The target was 60S ribosomal protein L27.

Target sequence: MGKFMKPGKVVLVLAGRYSGRKAVIVKNIDDGTSDRPYSHALVAGIDRYPRKVTASMGKKKIAKRSKIKSFVKVYNYNHLMPTRYSVDIPLDKTIVNKDVFRDPALKRKARREAKVKFEERYKTGKNKWFFQKLRF

Starting minibinder sequence: MESFKEAIEEVYSEKELKELYKEYEKEKEELKKFLAYADEIKWLVSQFKSLKDFAEFLKELGLLPTILVIQSFYLNQ

Computed backbone of the complex, before any changes:
């Protein structure tokens, strides 16, 4: 499982509110923990995808279209499907970690960190597949 | 398509298959959205020497939702 589930791997969410969304593994825990005795991972993902932008657009239009709504969540591996893609988006792990779920304020801060870093990466044009909404 | 169905039938017991097919019928319309990820499903399957090896991997790790996604993909090709 190590080659499929590691930090930076892009995964598909298979169940729950975010079913069908793409997410990146922030931390994977292959052997489980005492409170979650199964393989699980903290992910940060995209709830609302950014719109296409071009070089000919003005700065205001680019900024509006580049907005991303993110989520953070812990998933059982059963609810994740690995992909061939990886991203190197630097999420601050002192902000985005498993402890944030005990406090709604910490969770909001973690979601904001993911949003900010995803938007920054999207504006560079890198990792296009991660930011592309796939229609079904 | 029939190859994946045959692979899971060799790997899972009759009781397990009955439960799996029951869950598939229950979820089949919701699973169709994953057809947009056909290339990713094909990539994942290609990481294994055979569909039987893939099915054994999924069973060993208890990845039932992934099995349902793969089965939906092959049934709707």
């Amino acid at each position: 499982m190590g080659k499929f589930m590691k930090p930076g791997k892009v995964v598909l969410v298979l169940a729950g509110r975010y079913s069908g969304r793409k997410a990146v593994i922030v931390k994977n825990i292959d052997d489980g923990t005492s409170d979650r005795p199964y393989s699980h991972a903290l992910v940060a993902g995209i709830d609302r995808y950014p719109r296409k932008v071009t070089a000919s657009m003005g700065k205001k239009k680019i900024a509006k279209r580049s907005k991303i709504k993110s989520f953070v969540k812990v998933y059982n591996y059963n609810h994740l499907m690995p992909t061939r893609y990886s991203v190197d988006i630097p999420l601050d792990k002192t902000i985005v970690n498993k402890d944030v779920f005990r406090d709604p304020a910490l969770k909001r801060k973690a979601r904001r960190e993911a949003k900010v870093k995803f938007e920054e990466r999207y504006k560079t044009g890198k990792n296009k597949w991660f930011f592309q909404k796939l229609r079904f | 398509m029939e190859s994946f169905k045959e692979a899971i039938e060799e790997v899972y017991s009759e009781k397990e298959l009955k439960e799996l097919y029951k869950e598939y019928e229950k979820e089949k319309e919701e699973l169709k959205k994953f057809l947009a990820y056909a290339d990713e499903i094909k990539w994942l399957v290609s990481q294994f020497k055979s569909l039987k090896d893939f099915a054994e991997f999924l069973k060993e790790l208890g990845l039932l939702p992934t099995i349902l996604v793969i089965q939906s993909f092959y049934l709707n090709q």

All structures and outcomes here were computed, and none was measured experimentally.

The first variant was F34Y+Y37F+F48Y. In binder helix 2, F34 touched target L14 and G20, while Y37 lay against target L12, W129 and L134 and hydrogen-bonded to the G20 backbone. Loop residue F48 touched target F4. The variant came out behind the starting design in the prediction. Y34 added hydrogen bonds to target L14, S19 and G20, F37 lost its bond to G20, and Y48 stayed on F4. The new bonds may not have repaid the cost of burying a hydroxyl, but no substitution was isolated.

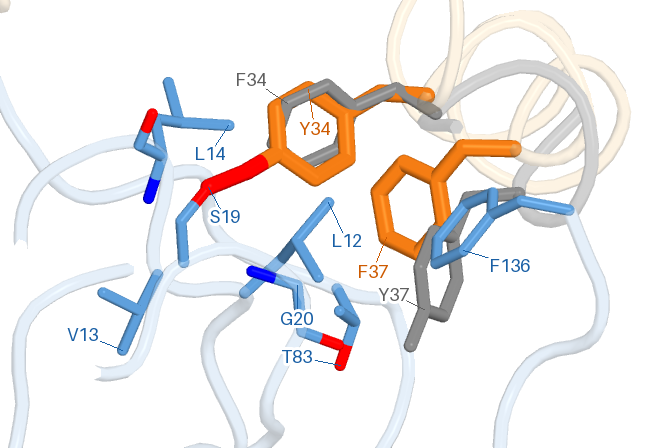
F34Y+Y37F near target L12, L14, S19 and G20, with old side chains gray, new ones orange and target residues blue. Each close-up shows one of several predicted models, with close polar atoms joined by dashes; the discussion ignores those that don't recur across predictions.

P65R replaced a helix 4 proline that rested on target L14, N78 and H79. It came out ahead and became the best design so far. R65 touched target L14 and A15 and hydrogen-bonded to the L14 backbone, while its own backbone bonded to target N78. Arginine probably helped by offering hydrogen-bond donors, which proline lacks in both side chain and backbone.

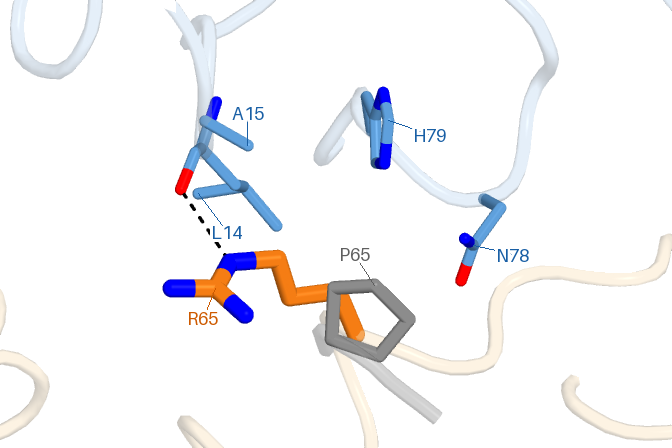
P65R with target L14, A15, N78 and H79.

L44I+L64F changed a helix 2 leucine lying on target F4 and P82 and a helix 4 leucine that grazed target N78. The prediction put the pair behind the P65R design. F64 made a backbone hydrogen bond to target N78, but I44 lost F4, suggesting that a side chain branched nearer the backbone fitted less well.

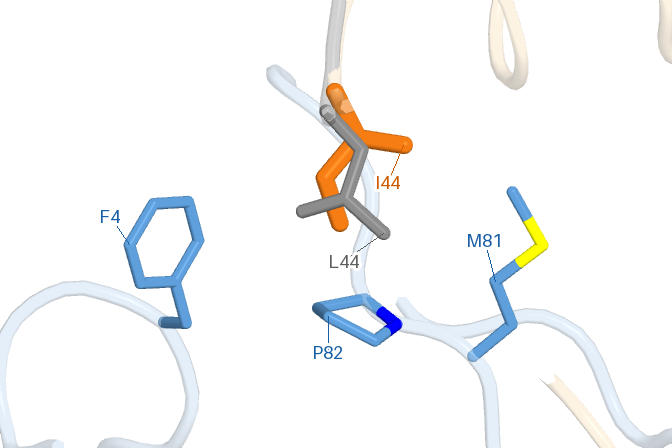
L44I beside target F4, M81 and P82.

In Q47W+F57K, the old Q47 in helix 2 touched target F4, and F57 in helix 3 touched both M1 and F4. This variant fell behind. W47 reached both target residues, but K57 made no lasting contact, so the added ring perhaps failed to replace the hydrophobic cover lost with F57.

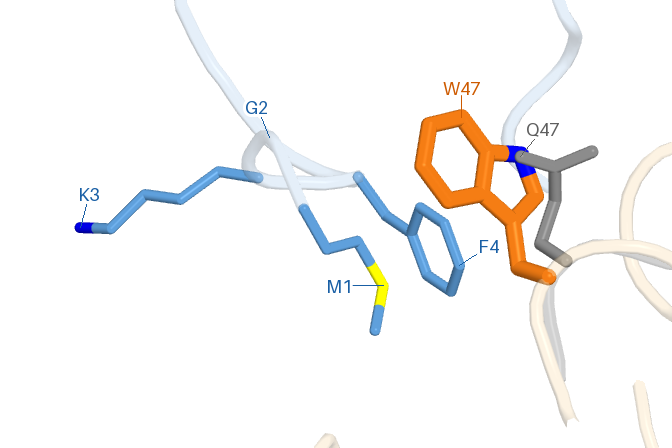
Q47W against target M1, K3 and F4.

E40W replaced a helix 2 glutamate that formed a salt bridge with target R84, bonded to its backbone, and touched target Y85 and W129. It came out far behind. W40 lay against target T83, Y85 and L134 with neither link to R84. Lost polar pairing and added bulk were both plausible causes.

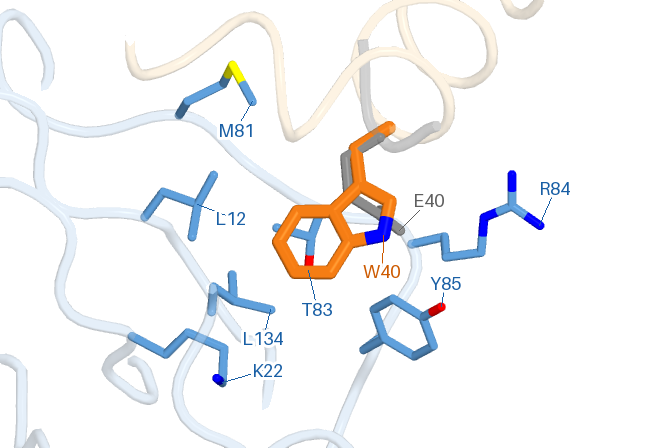
E40W among target T83, R84, Y85 and L134.

Next came E2I+D39E+T66I. E2, in a loop, had no stable target contact; D39 in helix 2 bonded through its backbone to target R84; and T66 in helix 4 touched target M81 and bonded to the L80 backbone. The variant moved ahead in the prediction, and all three substitutions were carried forward. I2 and E39 behaved like their predecessors, while I66 kept target M81 without the hydrogen bond. A nonpolar neighbor may have suited that methionine, though the gain could not be assigned to one substitution.

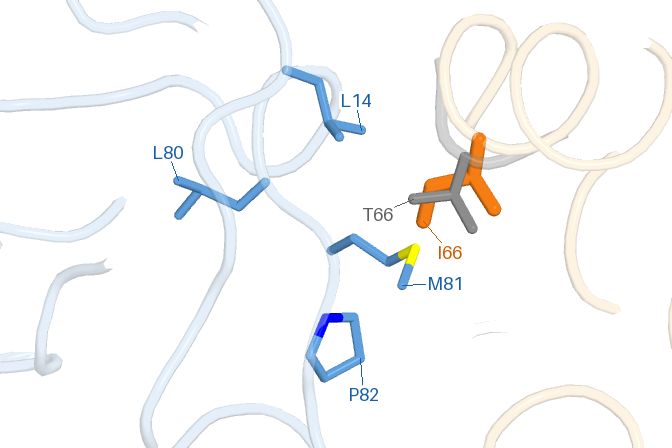
T66I with target L14, L80, M81 and P82.

K33L+F34D altered neighbors in helix 2 that touched target F136 and L14, respectively. It landed far behind the best design so far. The binder could no longer be placed reliably on the target, possibly because a carboxylate was a poor partner for target L14.

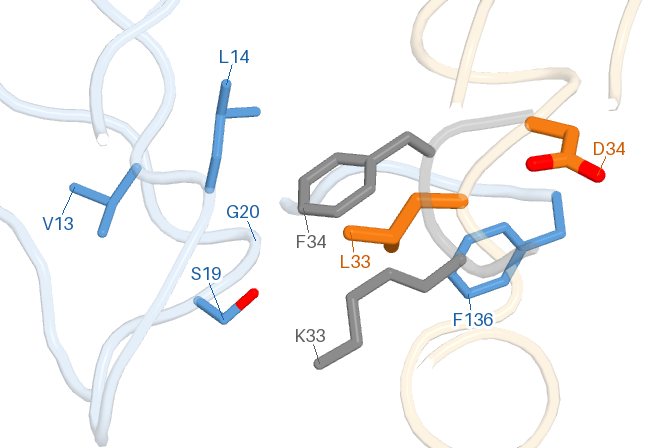
K33L+F34D near target L14, S19, G20 and F136.

Q47Y replaced the helix 2 glutamine, which now hydrogen-bonded to target K3 as well as touching F4. The tyrosine came out behind. It kept both interactions and added packing on K3, while binder E39 lost its bond to target R84. The local contacts did not explain the decline.

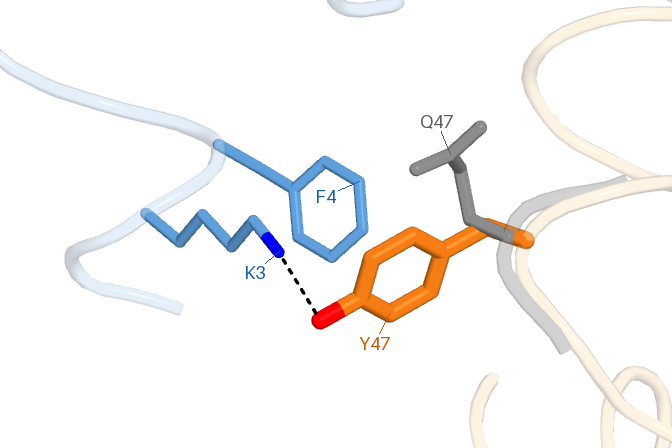
Q47Y beside target K3 and F4.

F34D+Y37E+F57N exchanged three aromatics in helices 2 and 3. F34 had touched target L14; Y37 had met target L12, L134, F136 and the G20 backbone; and F57 had covered target M1 and F4. The prediction left this variant far behind, with no dependable binding arrangement. Small polar and charged groups probably could not cover those hydrophobic patches.

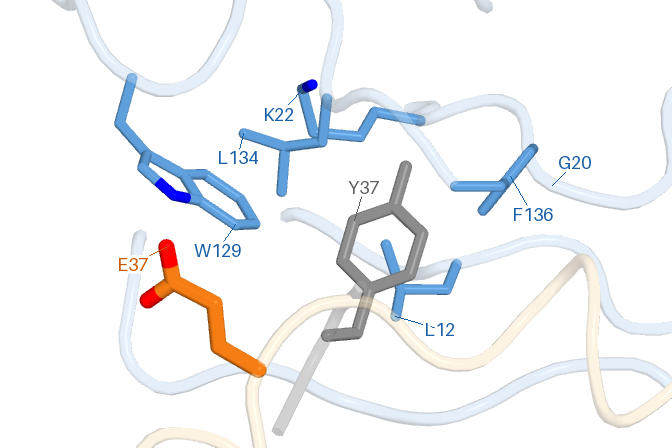
Y37E, overlaid on the earlier design's pose, near target L12, G20, L134 and F136.

Y37F+L58Y removed the hydroxyl from Y37, which bonded to the target G20 backbone, and enlarged a helix 3 leucine that had no persistent target contact. The pair came out ahead and was kept. F37 packed against target L12, G20 and L134, and Y58 reached target M1. The ring at 37 evidently sufficed without its hydrogen bond, and extra cover on M1 may have helped. Y37F had also been in the first variant, which fell behind, so its own effect remained unresolved.

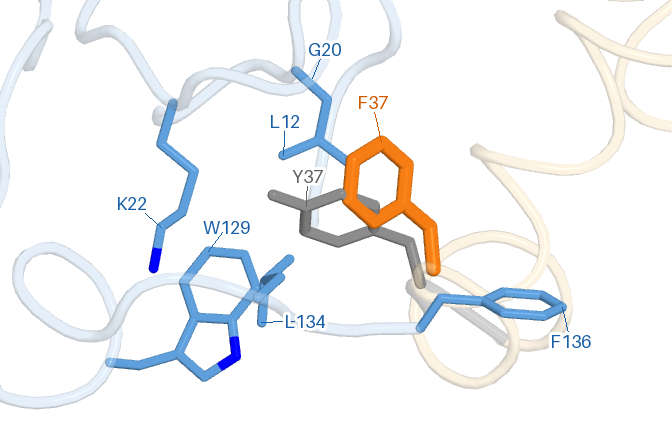
Y37F among target L12, G20, W129 and L134.

L44F put a ring in place of the helix 2 leucine on target F4 and P82. It finished behind the best design so far. F44 added target M81, but binder W43 and F57 lost target F4, and binder L63 lost target M1. The larger side chain seemed to gain contact at its neighbors' expense.

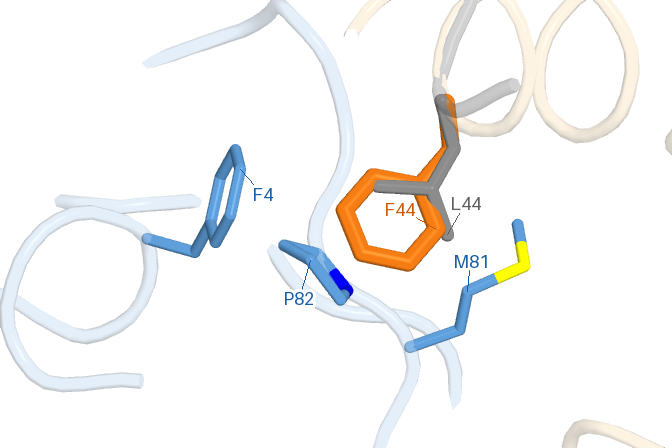
L44F with target F4, M81 and P82.

In F34I+F37S+L64F, the old helix 2 rings covered target L14 (F34) and L12, G20 and L134 (F37), while the L64 backbone bonded to target N78. The result was far behind, and the modelled complex was too uncertain to read contacts from. Losing both rings was a likely cause, although L64F could have contributed.

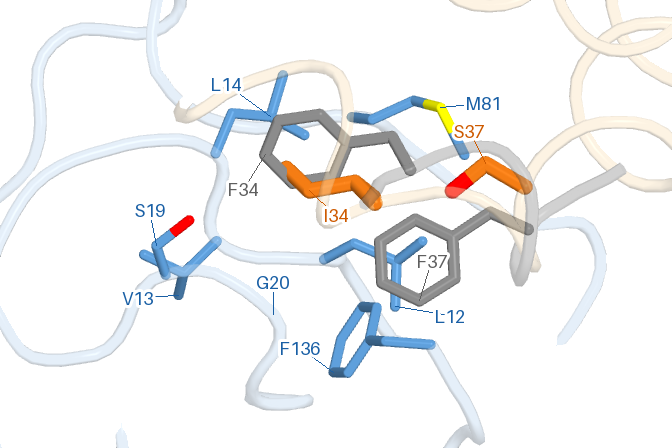
F34I+F37S near target L12, L14 and G20.

K32R+F57N changed a helix 2 lysine with no regular target partner and the helix 3 ring on target M1 and F4. It too came out far behind, without a trustworthy placement. Since K32R was conservative, suspicion fell on the loss of F57, consistent with the earlier polar replacements there.

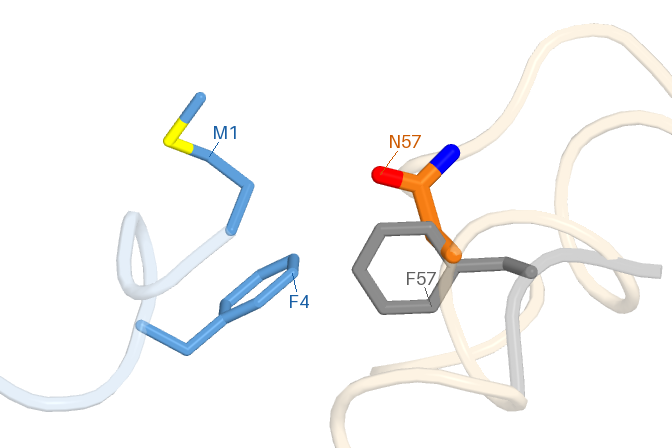
F57N beside target M1 and F4.

L35S+N76F involved positions in helices 2 and 4, neither in sustained contact with the target. The prediction was about level with the best design so far, which was retained. Neither new residue engaged the target, which probably explained the indifference.

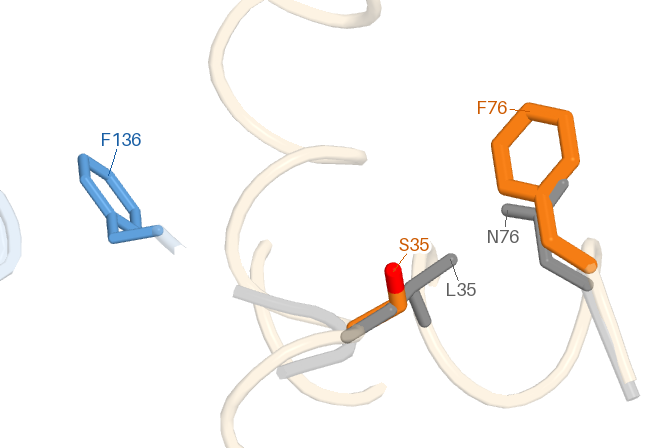
L35S+N76F, shown with target F136.

Y58L+G62R restored leucine where Y58 touched target M1 and replaced a loop glycine that brushed target N78. This variant dropped far behind. L58 lost M1, and R62 still only skimmed N78. The missing ring, the loss of glycine's flexibility before helix 4, or both could have been responsible.

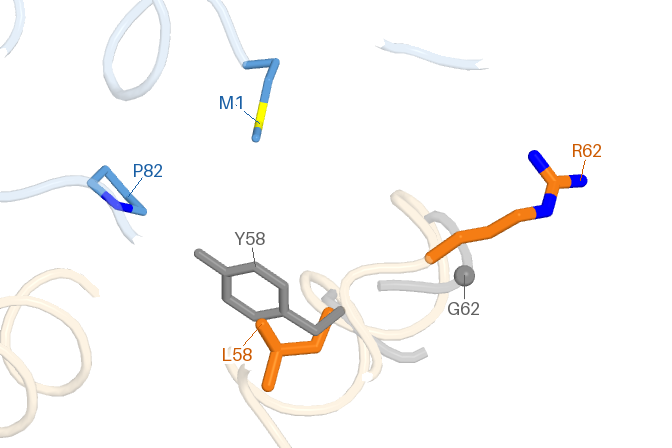
Y58L+G62R near target M1 and P82.

L63N changed the loop leucine that nestled against target M1, Y77 and N78. It came out behind in the prediction. N63 bonded to the target Y77 backbone but no longer packed against M1 or Y77, and the backbones of binder L64 and R65 lost their bonds to target N78. The leucine apparently helped seat the start of helix 4.

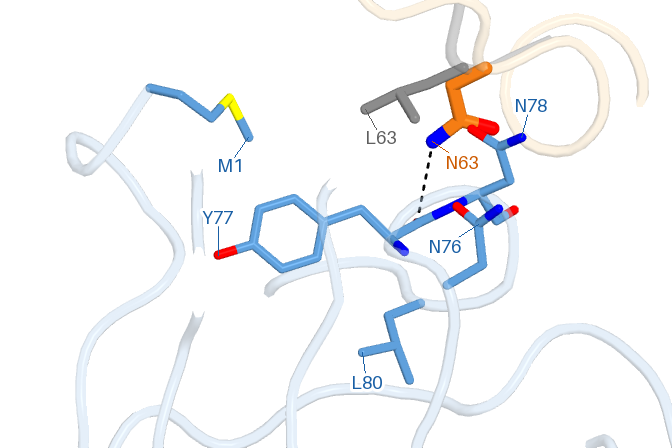
L63N with target M1, Y77, N78 and L80.

Y24F+L35S+L63N combined that loop substitution with two at helix 2 positions lacking stable target contacts. It also ended up behind. F24 and S35 found no partner, N63 touched only target N78, and the same backbone bonds disappeared, so L63N seemed enough to account for the result.

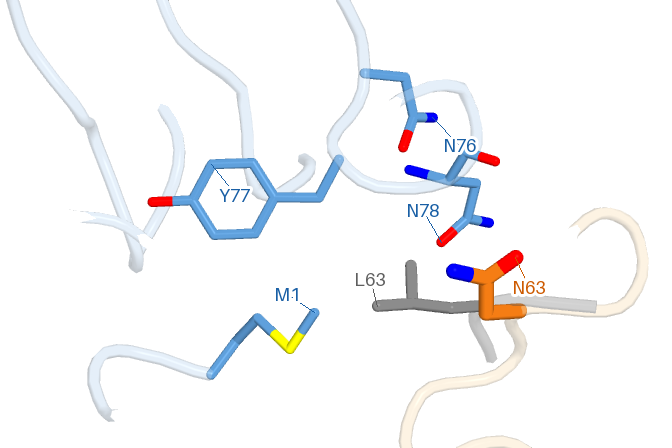
L63N near target M1, N76, Y77 and N78.

I41Y+L63V+R65K spanned helix 2, the loop and helix 4. I41 had touched target M81, L63 had met target M1, Y77 and N78, and R65 had engaged target L14, A15 and N78. The prediction placed it far behind and gave no reliable complex. Crowding at 41, shorter reach at 63 and loss of the guanidinium group at 65 were possible but inseparable causes.

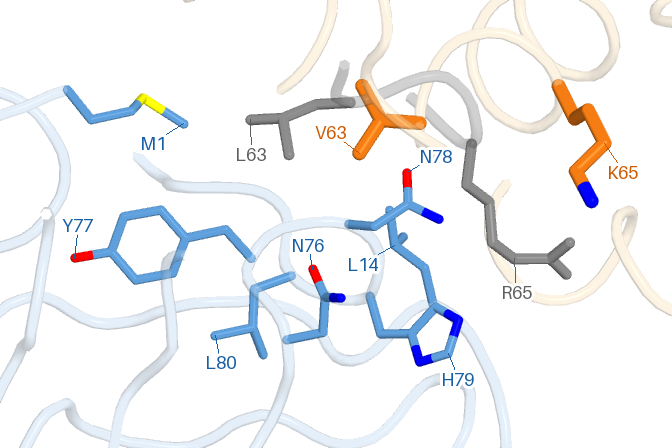
L63V+R65K, overlaid on the earlier design's pose, near target M1, L14, Y77 and N78.

In F37V+E40F+R65Y, the old F37 lay on target L12, G20 and L134, E40 on target L12, T83 and W129, and R65 on target L14, A15 and N78. The variant came out far behind, with its position on the target unresolved. The result echoed earlier variants that removed the ring at 37 or added one at 40, and losing arginine's hydrogen bonding may have compounded it.

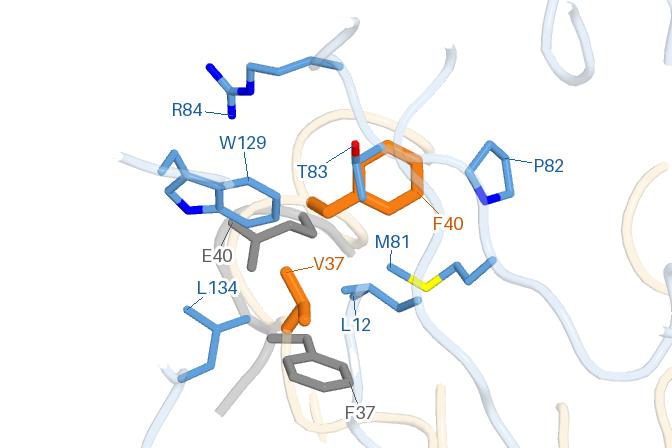
F37V+E40F, overlaid on the earlier design's pose, near target L12, T83, W129 and L134.

The best design overall carried E2I+Y37F+D39E+L58Y+P65R+T66I. It came out far ahead of the starting design, with a confidently predicted interface.

Final sequence: MISFKEAIEEVYSEKELKELYKEYEKEKEELKKFLAFAEEIKWLVSQFKSLKDFAEFYKELGLLRIILVIQSFYLNQ

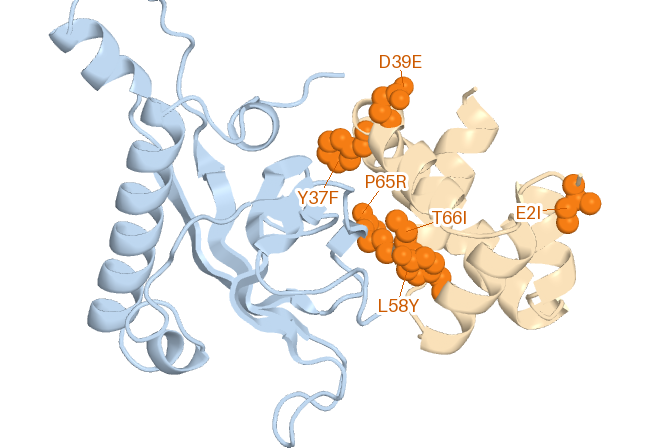
The final complex, with the target pale blue, the binder pale orange and side chains that differ from the start as orange spheres.

Taken together, the predictions favored hydrophobic cover over two parts of the target. Aromatic rings at binder positions 34 and 37 covered target L12, L14 and L134. Binder W43, L44, Q47, F48, F57, Y58, L61 and L63 surrounded target M1 and F4. Binder I41 and I66 supplied nonpolar contact with target M81. Arginine at 65, bonded to the target L14 backbone, was the only gain traced to a single substitution, and leucine at 63 appeared to support the binder's backbone bonds to target N78. Glutamate was preferred over aromatics at 40, although its salt bridge to target R84 did not persist in the final model.

The predictions disfavored variants with small or charged replacements for the rings at 34, 37 and 57, though these were always tested alongside other substitutions. They also disfavored tryptophan at 40, phenylalanine at 44, tyrosine at 47 and asparagine at 63, each tested alone. Added bulk or a new hydrogen bond was no guarantee of better predicted binding, and the favored designs extended the interface while keeping most of its hydrophobic packing in place.